# Substitutions in a minibinder against a HEAT repeat protein

The target is a HEAT repeat domain-containing protein from Streptomycetaceae.

Target sequence: MHHGHQEDELLSALRYAQSTSWAVRAAAGRRLAAWPEHAEALPALHRLLLDERDTGVTQETAEALLKRQDLPGLRAVLRALSQAESVDNSDHLDAEVSCDPRWSTDDGAAQLIAQLSVLARDGDPGVRSEALHFLGSTPAQYDARPAD

Its binding site is mostly helical and mixes nonpolar patches with acidic side chains. The binder has 66 residues and lays two helices across this surface.

Starting binder sequence: MPTIEDFIEEQEIKLEEVIALFEELLEKAKNTNPKLYEKLKKKYPAAVNHVKDKIEHYAKKLAAEQ

Structure prediction before any mutation:
């Protein structure tokens, strides 16, 4: 049972997410990626994904969320991408999703396509728009449709 | 807490893994699935460059902090 240890780790990561050091903020993004739906972690992750000071923070946080290989991680990245106001953040977030290693195998791509298909019906219009964007760029070989 | 050097080392490992994976997938597709082969050939440089660009970015940050 690690509830007290996990709470201390979460609180430390939330504190580190506000550091002036990009390496400390990026490390915080990695740790916070364990809690992508937590009421305090999610806003911190969103801000780290849109870090205005260094795209390294954006890239490491997005990579950690995508490594989860689940809907909450992917959703957090797509939501941030939909709200990116700088070309740098937008390009780097797009690249993390486009270059997710799952695209390079049939099983991984099928998983991503299934997750994107769910998010294409998400309640948030930005999430829907970004999910549709990536579905539109998917090679036909990885489409769930039977045609090849 | 991970350092910049740790982030670089992790991306260097990822680079080797990406290269190994694409070379394996290209070889499997070469004579059995020409459409997939061509799509992988287009994706391969982008995937490699994505990781190389992160390594270069982090290395510049490390040098600036020393």
């Amino acid at each position: 049972m690690h509830h007290g240890h996990q709470e201390d780790e979460l609180l430390s990561a939330l504190r580190y997410a506000q550091s002036t050091s990009w390496a400390v903020r990026a490390a915080a993004g990695r740790r916070l990626a364990a809690w992508p739906e937590h009421a305090e972690a999610l806003p911190a992750l969103h801000r780290l994904l849109l870090d205005e000071r260094d795209t390294g923070v954006t890239q490491e946080t997005a990579e950690a969320l995508l490594k989860r290989q689940d809907l909450p991680g992917l959703r957090a990245v797509l939501r941030a991408l939909s709200q990116a106001e700088s070309v740098d953040n937008s390009d780097h977030l797009d690249a993390e999703v486009s270059c997710d290693p799952r695209w390079s195998t049939d099983d991984g791509a099928a998983q991503l396509i299934a997750q994107l298909s769910v998010l294409a019906r998400d309640g948030d219009p930005g999430v829907r728009s970004e999910a549709l964007h990536f579905l539109g760029s998917t090679p036909a070989q990885y489409d769930a449709r039977p045609a090849d | 807490m991970p350092t910049i050097e740790d982030f670089i080392e992790e991306q260097e490992i990822k680079l080797e893994e990406v290269i190994a994976l694409f070379e394996e997938l290209l070889e499997k597709a070469k004579n059995t699935n020409p459409k997939l082969y061509e799509k992988l050939k287009k994706k391969y440089p982008a995937a490699v460059n994505h990781v190389k660009d992160k390594i270069e970015h982090y290395a510049k940050k490390l040098a600036a902090e020393q």

On the target, Trp22, Ala23, Ala26 and Ala27 offer a nonpolar surface beside Arg30, while Asp54, Glu60, Glu63 and Glu96 supply negative charge.

Every structure here, and every gain, loss or lack of change, is computed rather than measured. Substitutions are always in the binder, and each candidate is built from and compared with the baseline, the best design so far.

## Glu10Lys + Leu25Glu + His57Tyr

What happens when two charge changes accompany a larger ring?

Prediction: Affinity is expected to stay about the same. Binder position 10 loses its salt bridge to target Arg30, position 25 shifts from target Ser104 to Thr105, and Tyr57 hydrogen-bonds to target Thr55 as well as Asp54. Opposing effects may cancel, and the starting design remains the baseline.

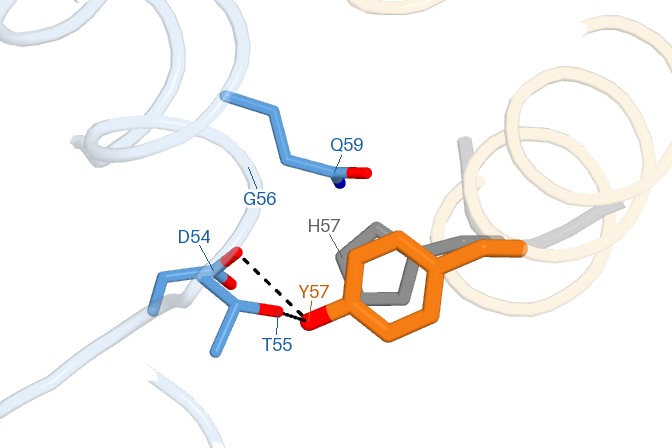
His57Tyr is shown with the old side chain gray, the new one orange, and target Asp54, Thr55, Gly56 and Gln59 blue. Throughout, dashed lines are the polar contacts of just the one model drawn; the discussion ignores those that don't recur across predictions.

## Phe7Trp

How does a larger aromatic fare at position 7?

Prediction: It is predicted to destabilize the complex greatly. Binder Phe7 rests against target Ala23, Ala26, Ala27, Arg30 and Glu60. With tryptophan the binder cannot be placed reliably, perhaps because the double ring is too bulky.

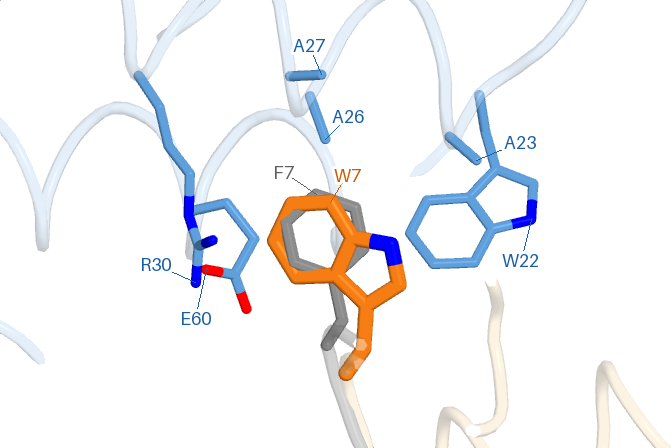
Phe7Trp is shown with target Trp22, Ala23, Ala26, Ala27, Arg30 and Glu60.

## Leu25Phe

What does a ring do in place of this first-helix leucine?

Prediction: Predicted affinity is essentially unchanged. The side chain trades contact with target Ser104 for Thr105, suggesting that there is room for bulk but little reward for it.

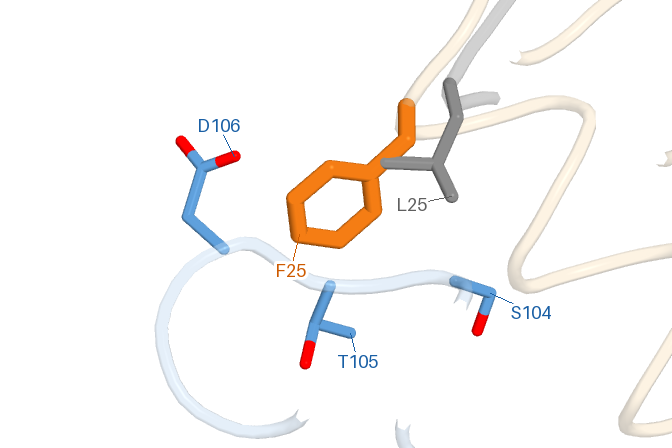
Leu25Phe appears beside target Ser104, Thr105 and Asp106.

## Glu5Lys + Phe7Val + Lys39Arg

What if position 7 shrinks while two charged residues change?

Prediction: This candidate is predicted to bind far worse, and no dependable arrangement emerges. In the baseline, binder Glu5 has no steady partner and Lys39 only grazes target Ala140 and Gln141. Losing the Phe7 ring is therefore the likeliest cause, though it is not isolated.

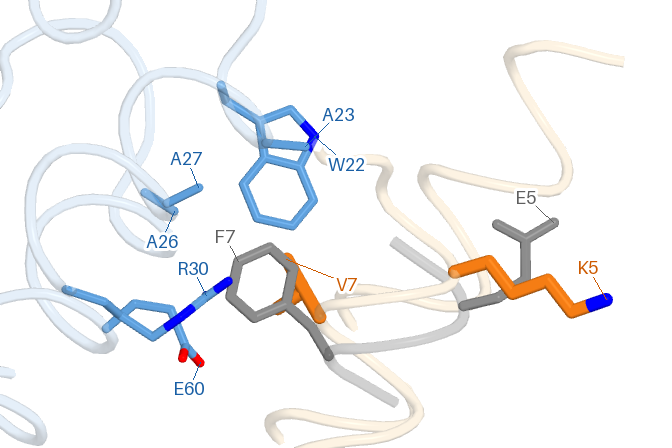
Phe7Val + Glu5Lys is drawn with target residues including Ala23, Ala26 and Ala27.

## Ile4Tyr + Asn33Thr + Lys39Tyr

How do two tyrosines and a loop substitution fare?

Prediction: They are expected to reduce affinity sharply, and the binder's placement becomes uncertain. Binder Ile4 lies against target Trp22, whereas Asn33 and Lys39 make little or no contact. Crowding at position 4 is one plausible explanation.

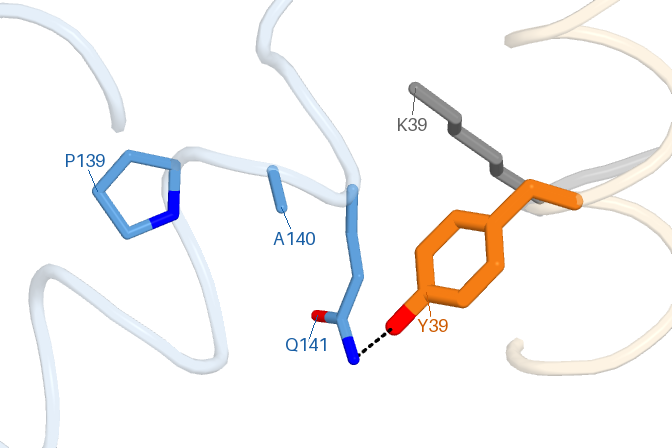
Lys39Tyr appears with target Pro139, Ala140 and Gln141.

## His57Tyr

What does this second-helix substitution do alone?

Prediction: Predicted affinity is lower. Tyrosine keeps the hydrogen bond to target Asp54, leans against that residue and adds a bond to Thr55. Elsewhere, binder Glu65 bonds to target Trp22 and binder Met1 leaves target Ala27. These contacts do not readily explain the decline.

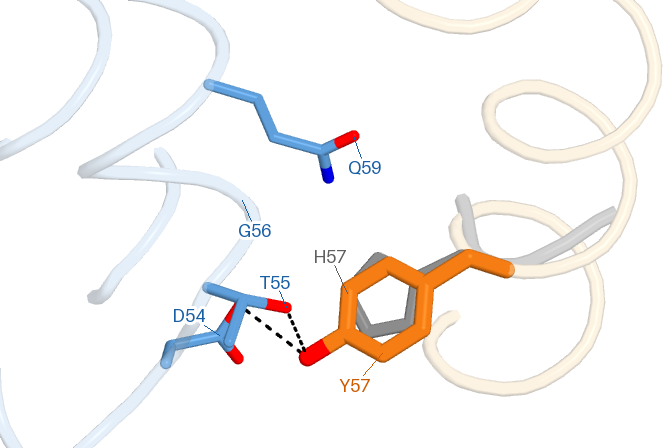
His57Tyr is shown near target Asp54, Thr55, Gly56 and Gln59.

## Phe7Ser + Lys35Tyr + His50Val

What follows from shrinking two interface residues and changing one outside it?

Prediction: The combination is predicted to destabilize the complex severely, leaving no trustworthy bound structure. It removes both the Phe7 ring and binder His50, which contacts target Ala95 and Cys99 and hydrogen-bonds to Glu96. Either loss could matter.

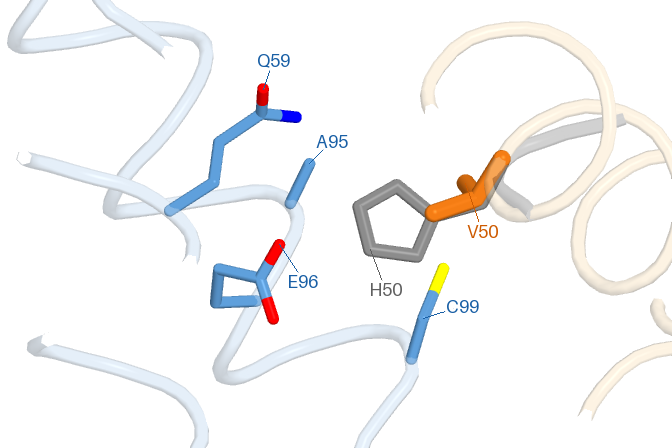
His50Val, overlaid on the baseline's pose, is shown with target Gln59, Ala95, Glu96 and Cys99.

## Lys61Asn

How does a short, neutral amide compare with lysine near the second helix's end?

Prediction: It is expected to enhance affinity. Contact with target Trp22 persists, while the salt bridge to Asp54 becomes a hydrogen bond. Asparagine may cost less to immobilize and desolvate than a long, charged lysine. This candidate becomes the baseline.

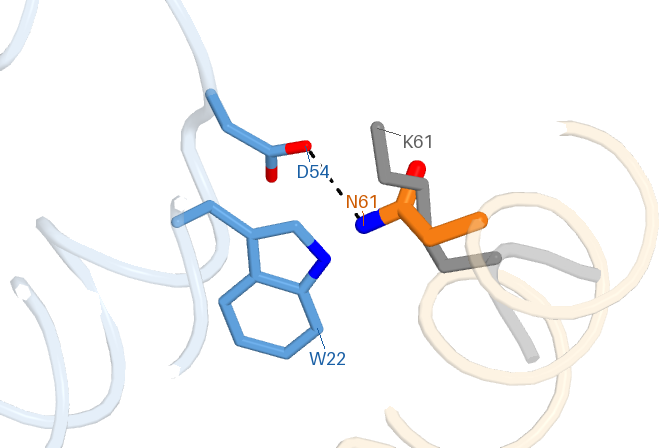
Lys61Asn is drawn with target Trp22 and Asp54.

## Lys14Leu

What happens when a first-helix lysine turns nonpolar?

Prediction: Predicted affinity is far lower, and the model finds no convincing placement. Binder Lys14 lies along target Glu63 and forms a salt bridge with it. Leucine cannot pair with that carboxylate, which probably accounts for the loss.

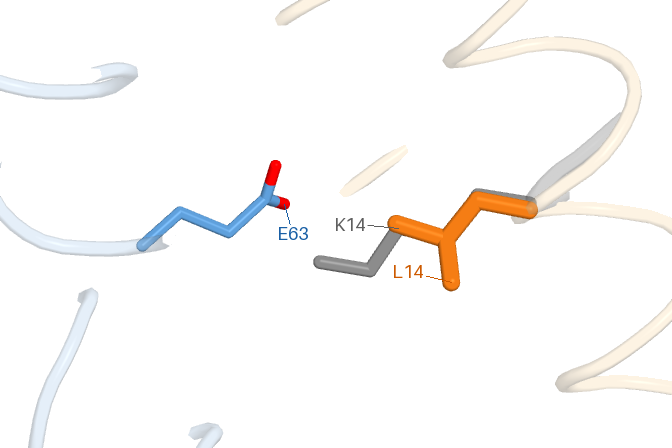
Lys14Leu appears beside target Glu63.

## Lys39Trp

What does a large aromatic do at the edge of the interface?

Prediction: It is predicted to stabilize the complex. Lysine rests only on target Gln141, but tryptophan also reaches Trp103, Pro139 and Tyr142, plausibly burying more nonpolar surface. Binder Lys43 gains a hydrogen bond to the backbone of target Ser98. Trp39 joins the baseline.

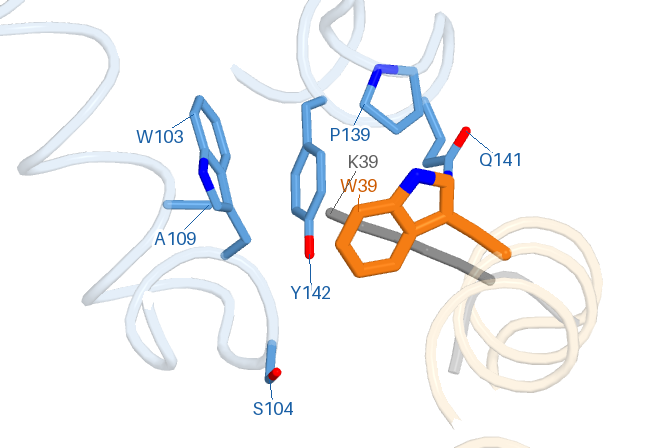
Lys39Trp is shown with target residues including Trp103, Pro139, Gln141 and Tyr142.

## Gln11Lys + Leu36Lys + Trp39Met

What if two lysines arrive as that tryptophan becomes methionine?

Prediction: The candidate is predicted to bind better. Binder Lys11 replaces a hydrogen bond to target Glu63 with salt bridges to Glu60 and Glu63, although it sits near the like-charged Arg30. Position 36 exchanges contact with target Tyr142 for a salt bridge to Asp106, while Met39 merely brushes target Trp103.

The new charge pairs may outweigh the lost aromatic contact, but no single substitution can be credited. All three carry forward.

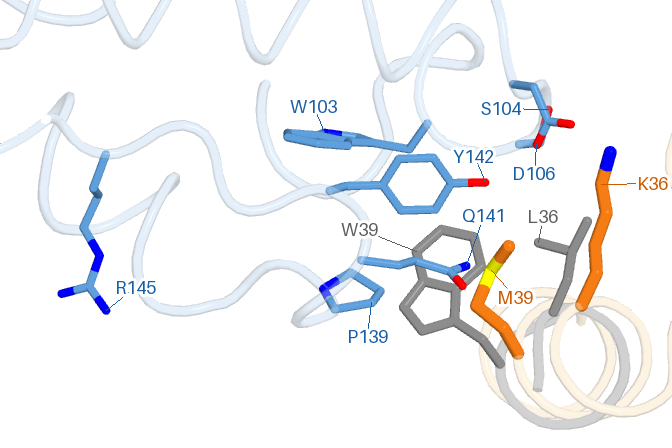
Trp39Met + Leu36Lys appears with target residues including Trp103, Asp106 and Tyr142.

## Lys43Gln

Does the charge at position 43 matter?

Prediction: Expected affinity hardly moves. Lysine only skims target Trp103, and glutamine skims Trp103 and Ser104, so neither seems to contribute much. The baseline keeps lysine.

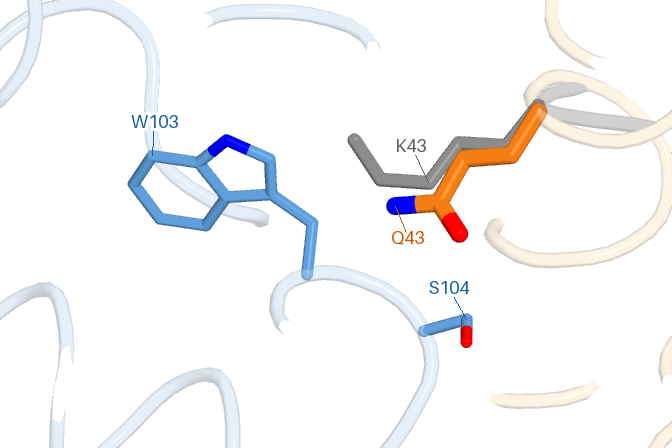
Lys43Gln is drawn beside target Trp103 and Ser104.

## Tyr44Lys + His57Leu + Asn61Lys

How does restoring Lys61 fare alongside two other second-helix changes?

Prediction: This candidate is predicted to bind worse. Binder Leu57 loses histidine's hydrogen bond to target Asp54 and most contact with Thr55, while Lys61 regains its salt bridge to target Asp54. Position 44 has no steady partner either way. Earlier single substitutions make both 57 and 61 plausible contributors.

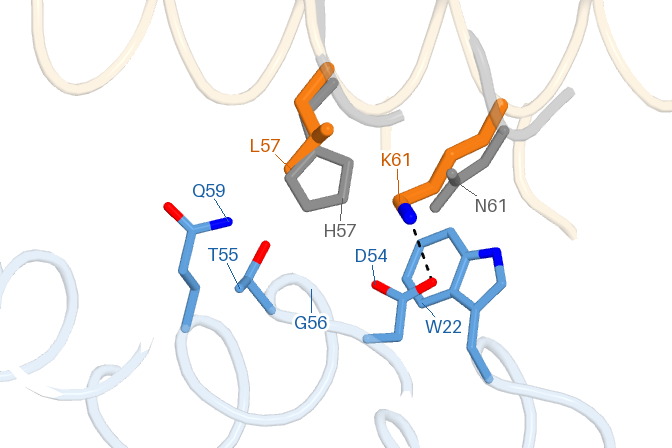
Asn61Lys + His57Leu is shown with target residues including Trp22, Asp54 and Thr55.

## Ala59Lys

What does another positive charge on the second helix do?

Prediction: It is expected to leave affinity about level. Neither side chain contacts the target consistently, suggesting that added charge needs a partner to help. Alanine stays.

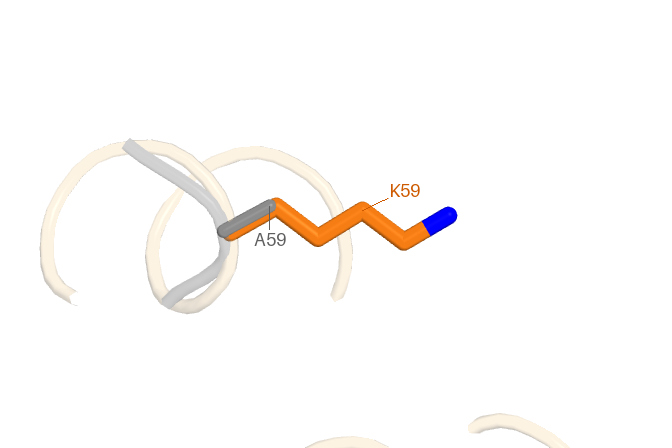
Ala59Lys is shown with no target residue near enough to draw.

## Pro2Ile + Phe7Asp + Tyr58Trp

What happens when two interface aromatics change along with a loop proline?

Prediction: Predicted affinity is much lower, with no reliable binding geometry. In the baseline, Pro2 touches target Ala27, and Tyr58 contacts target Trp22 and Gly56 while hydrogen-bonding to Gln59 and Glu60. Aspartate at 7 would bring negative charge to a nonpolar patch near target Glu60, although any of the three could contribute.

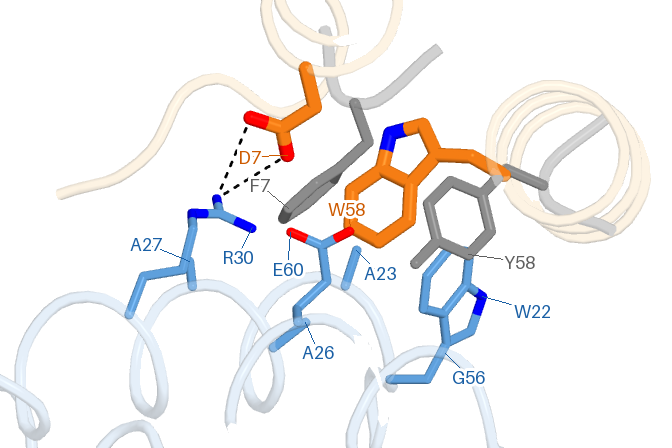
Tyr58Trp + Phe7Asp appears with target residues including Trp22, Arg30, Gly56 and Glu60.

## Lys54Ser

How does a small hydroxyl side chain compare with lysine here?

Prediction: It is expected to reduce affinity. Binder Lys54 forms salt bridges with target Glu63 and Glu96 and rests against Gln59. Serine offers only a hydrogen bond to Gln59, apparently too little compensation.

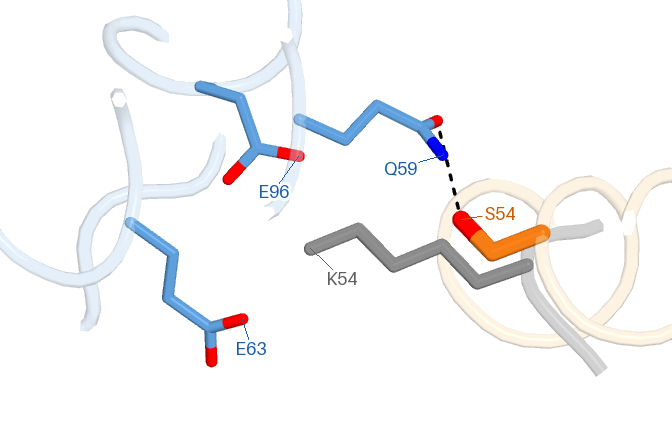
Lys54Ser is drawn with target Gln59, Glu63 and Glu96.

## His57Tyr on the current baseline

How does tyrosine fare now that binder Asn61 is its neighbor?

Prediction: The candidate is predicted to bind far worse. The hydrogen bond to target Asp54 survives, but the ring's contact shifts from Thr55 to Asp54. Binder Phe7 also loses target Trp22, and binder Tyr58 loses its bond to target Gln59, so the larger ring may disturb the wider fit.

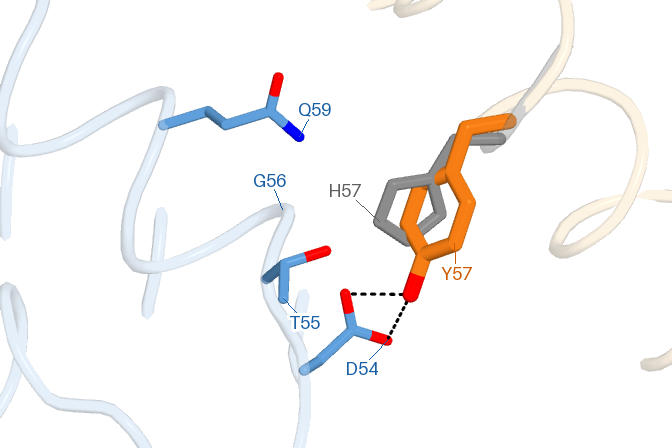
His57Tyr appears with target Asp54, Thr55, Gly56 and Gln59.

## Lys35Glu + His57Phe + Asn61Arg

What comes of combining a charge reversal, a nonpolar ring and an arginine?

Prediction: Together they are predicted to destabilize the complex strongly. Binder Phe57 touches target Gly56 but cannot hydrogen-bond to Asp54, which instead forms a salt bridge with binder Arg61. Position 35 loses a faint contact with target Gln141. Replacing histidine is a reasonable suspect, though its effect is not separated here.

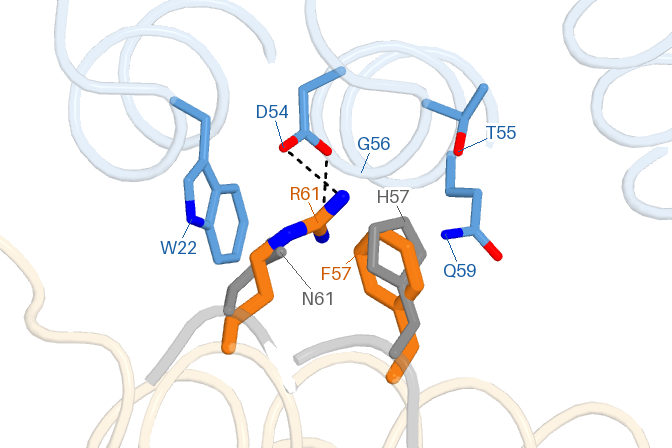
His57Phe + Asn61Arg is shown with target residues including Trp22, Asp54 and Gly56.

## What this target wants from a binder

The best design carries Gln11Lys + Leu36Lys + Lys39Met + Lys61Asn, and its predicted affinity is far higher than that of the starting design.

Final binder sequence: MPTIEDFIEEKEIKLEEVIALFEELLEKAKNTNPKKYEMLKKKYPAAVNHVKDKIEHYAKNLAAEQ

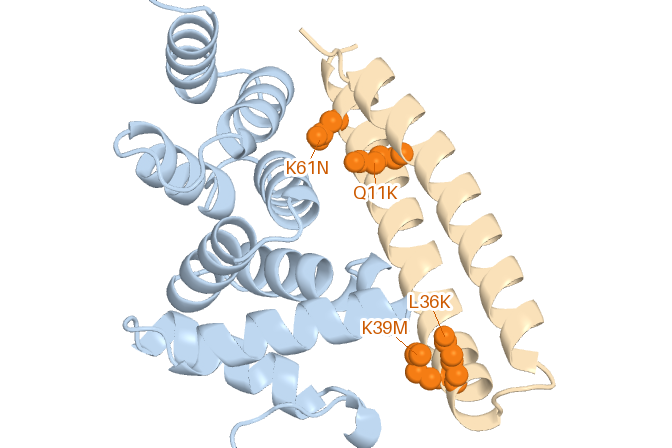
The whole final complex has the target in pale blue, the binder in pale orange, and side chains that differ from the start as orange spheres.

The predictions favor phenylalanine at binder position 7, against the target's alanine-rich patch, with Ile4 and Tyr58 contacting target Trp22. Every candidate that replaces Phe7 is predicted to bind far worse, although only tryptophan is tested alone.

They also favor lysines facing acidic partners: binder Lys14 with target Glu63, and binder Lys54 with target Glu63 and Glu96. Lysines at 11 and 36, reaching target Glu60, Glu63 and Asp106, are supported only as part of a combination with Met39. Tryptophan at 39 helps alone, but the best design does without it.

Around target Asp54, the preference is for compact hydrogen-bonding side chains, His57 and Asn61. Binder His50 keeps its bond to target Glu96, though its own contribution is untested, and positions 25, 43 and 59 tolerate the substitutions tried.

The predictions argue against resizing Phe7, removing the charge at 14 or 54, putting a larger or nonpolar side chain at 57, and assuming that a salt bridge at 61 must beat a hydrogen bond.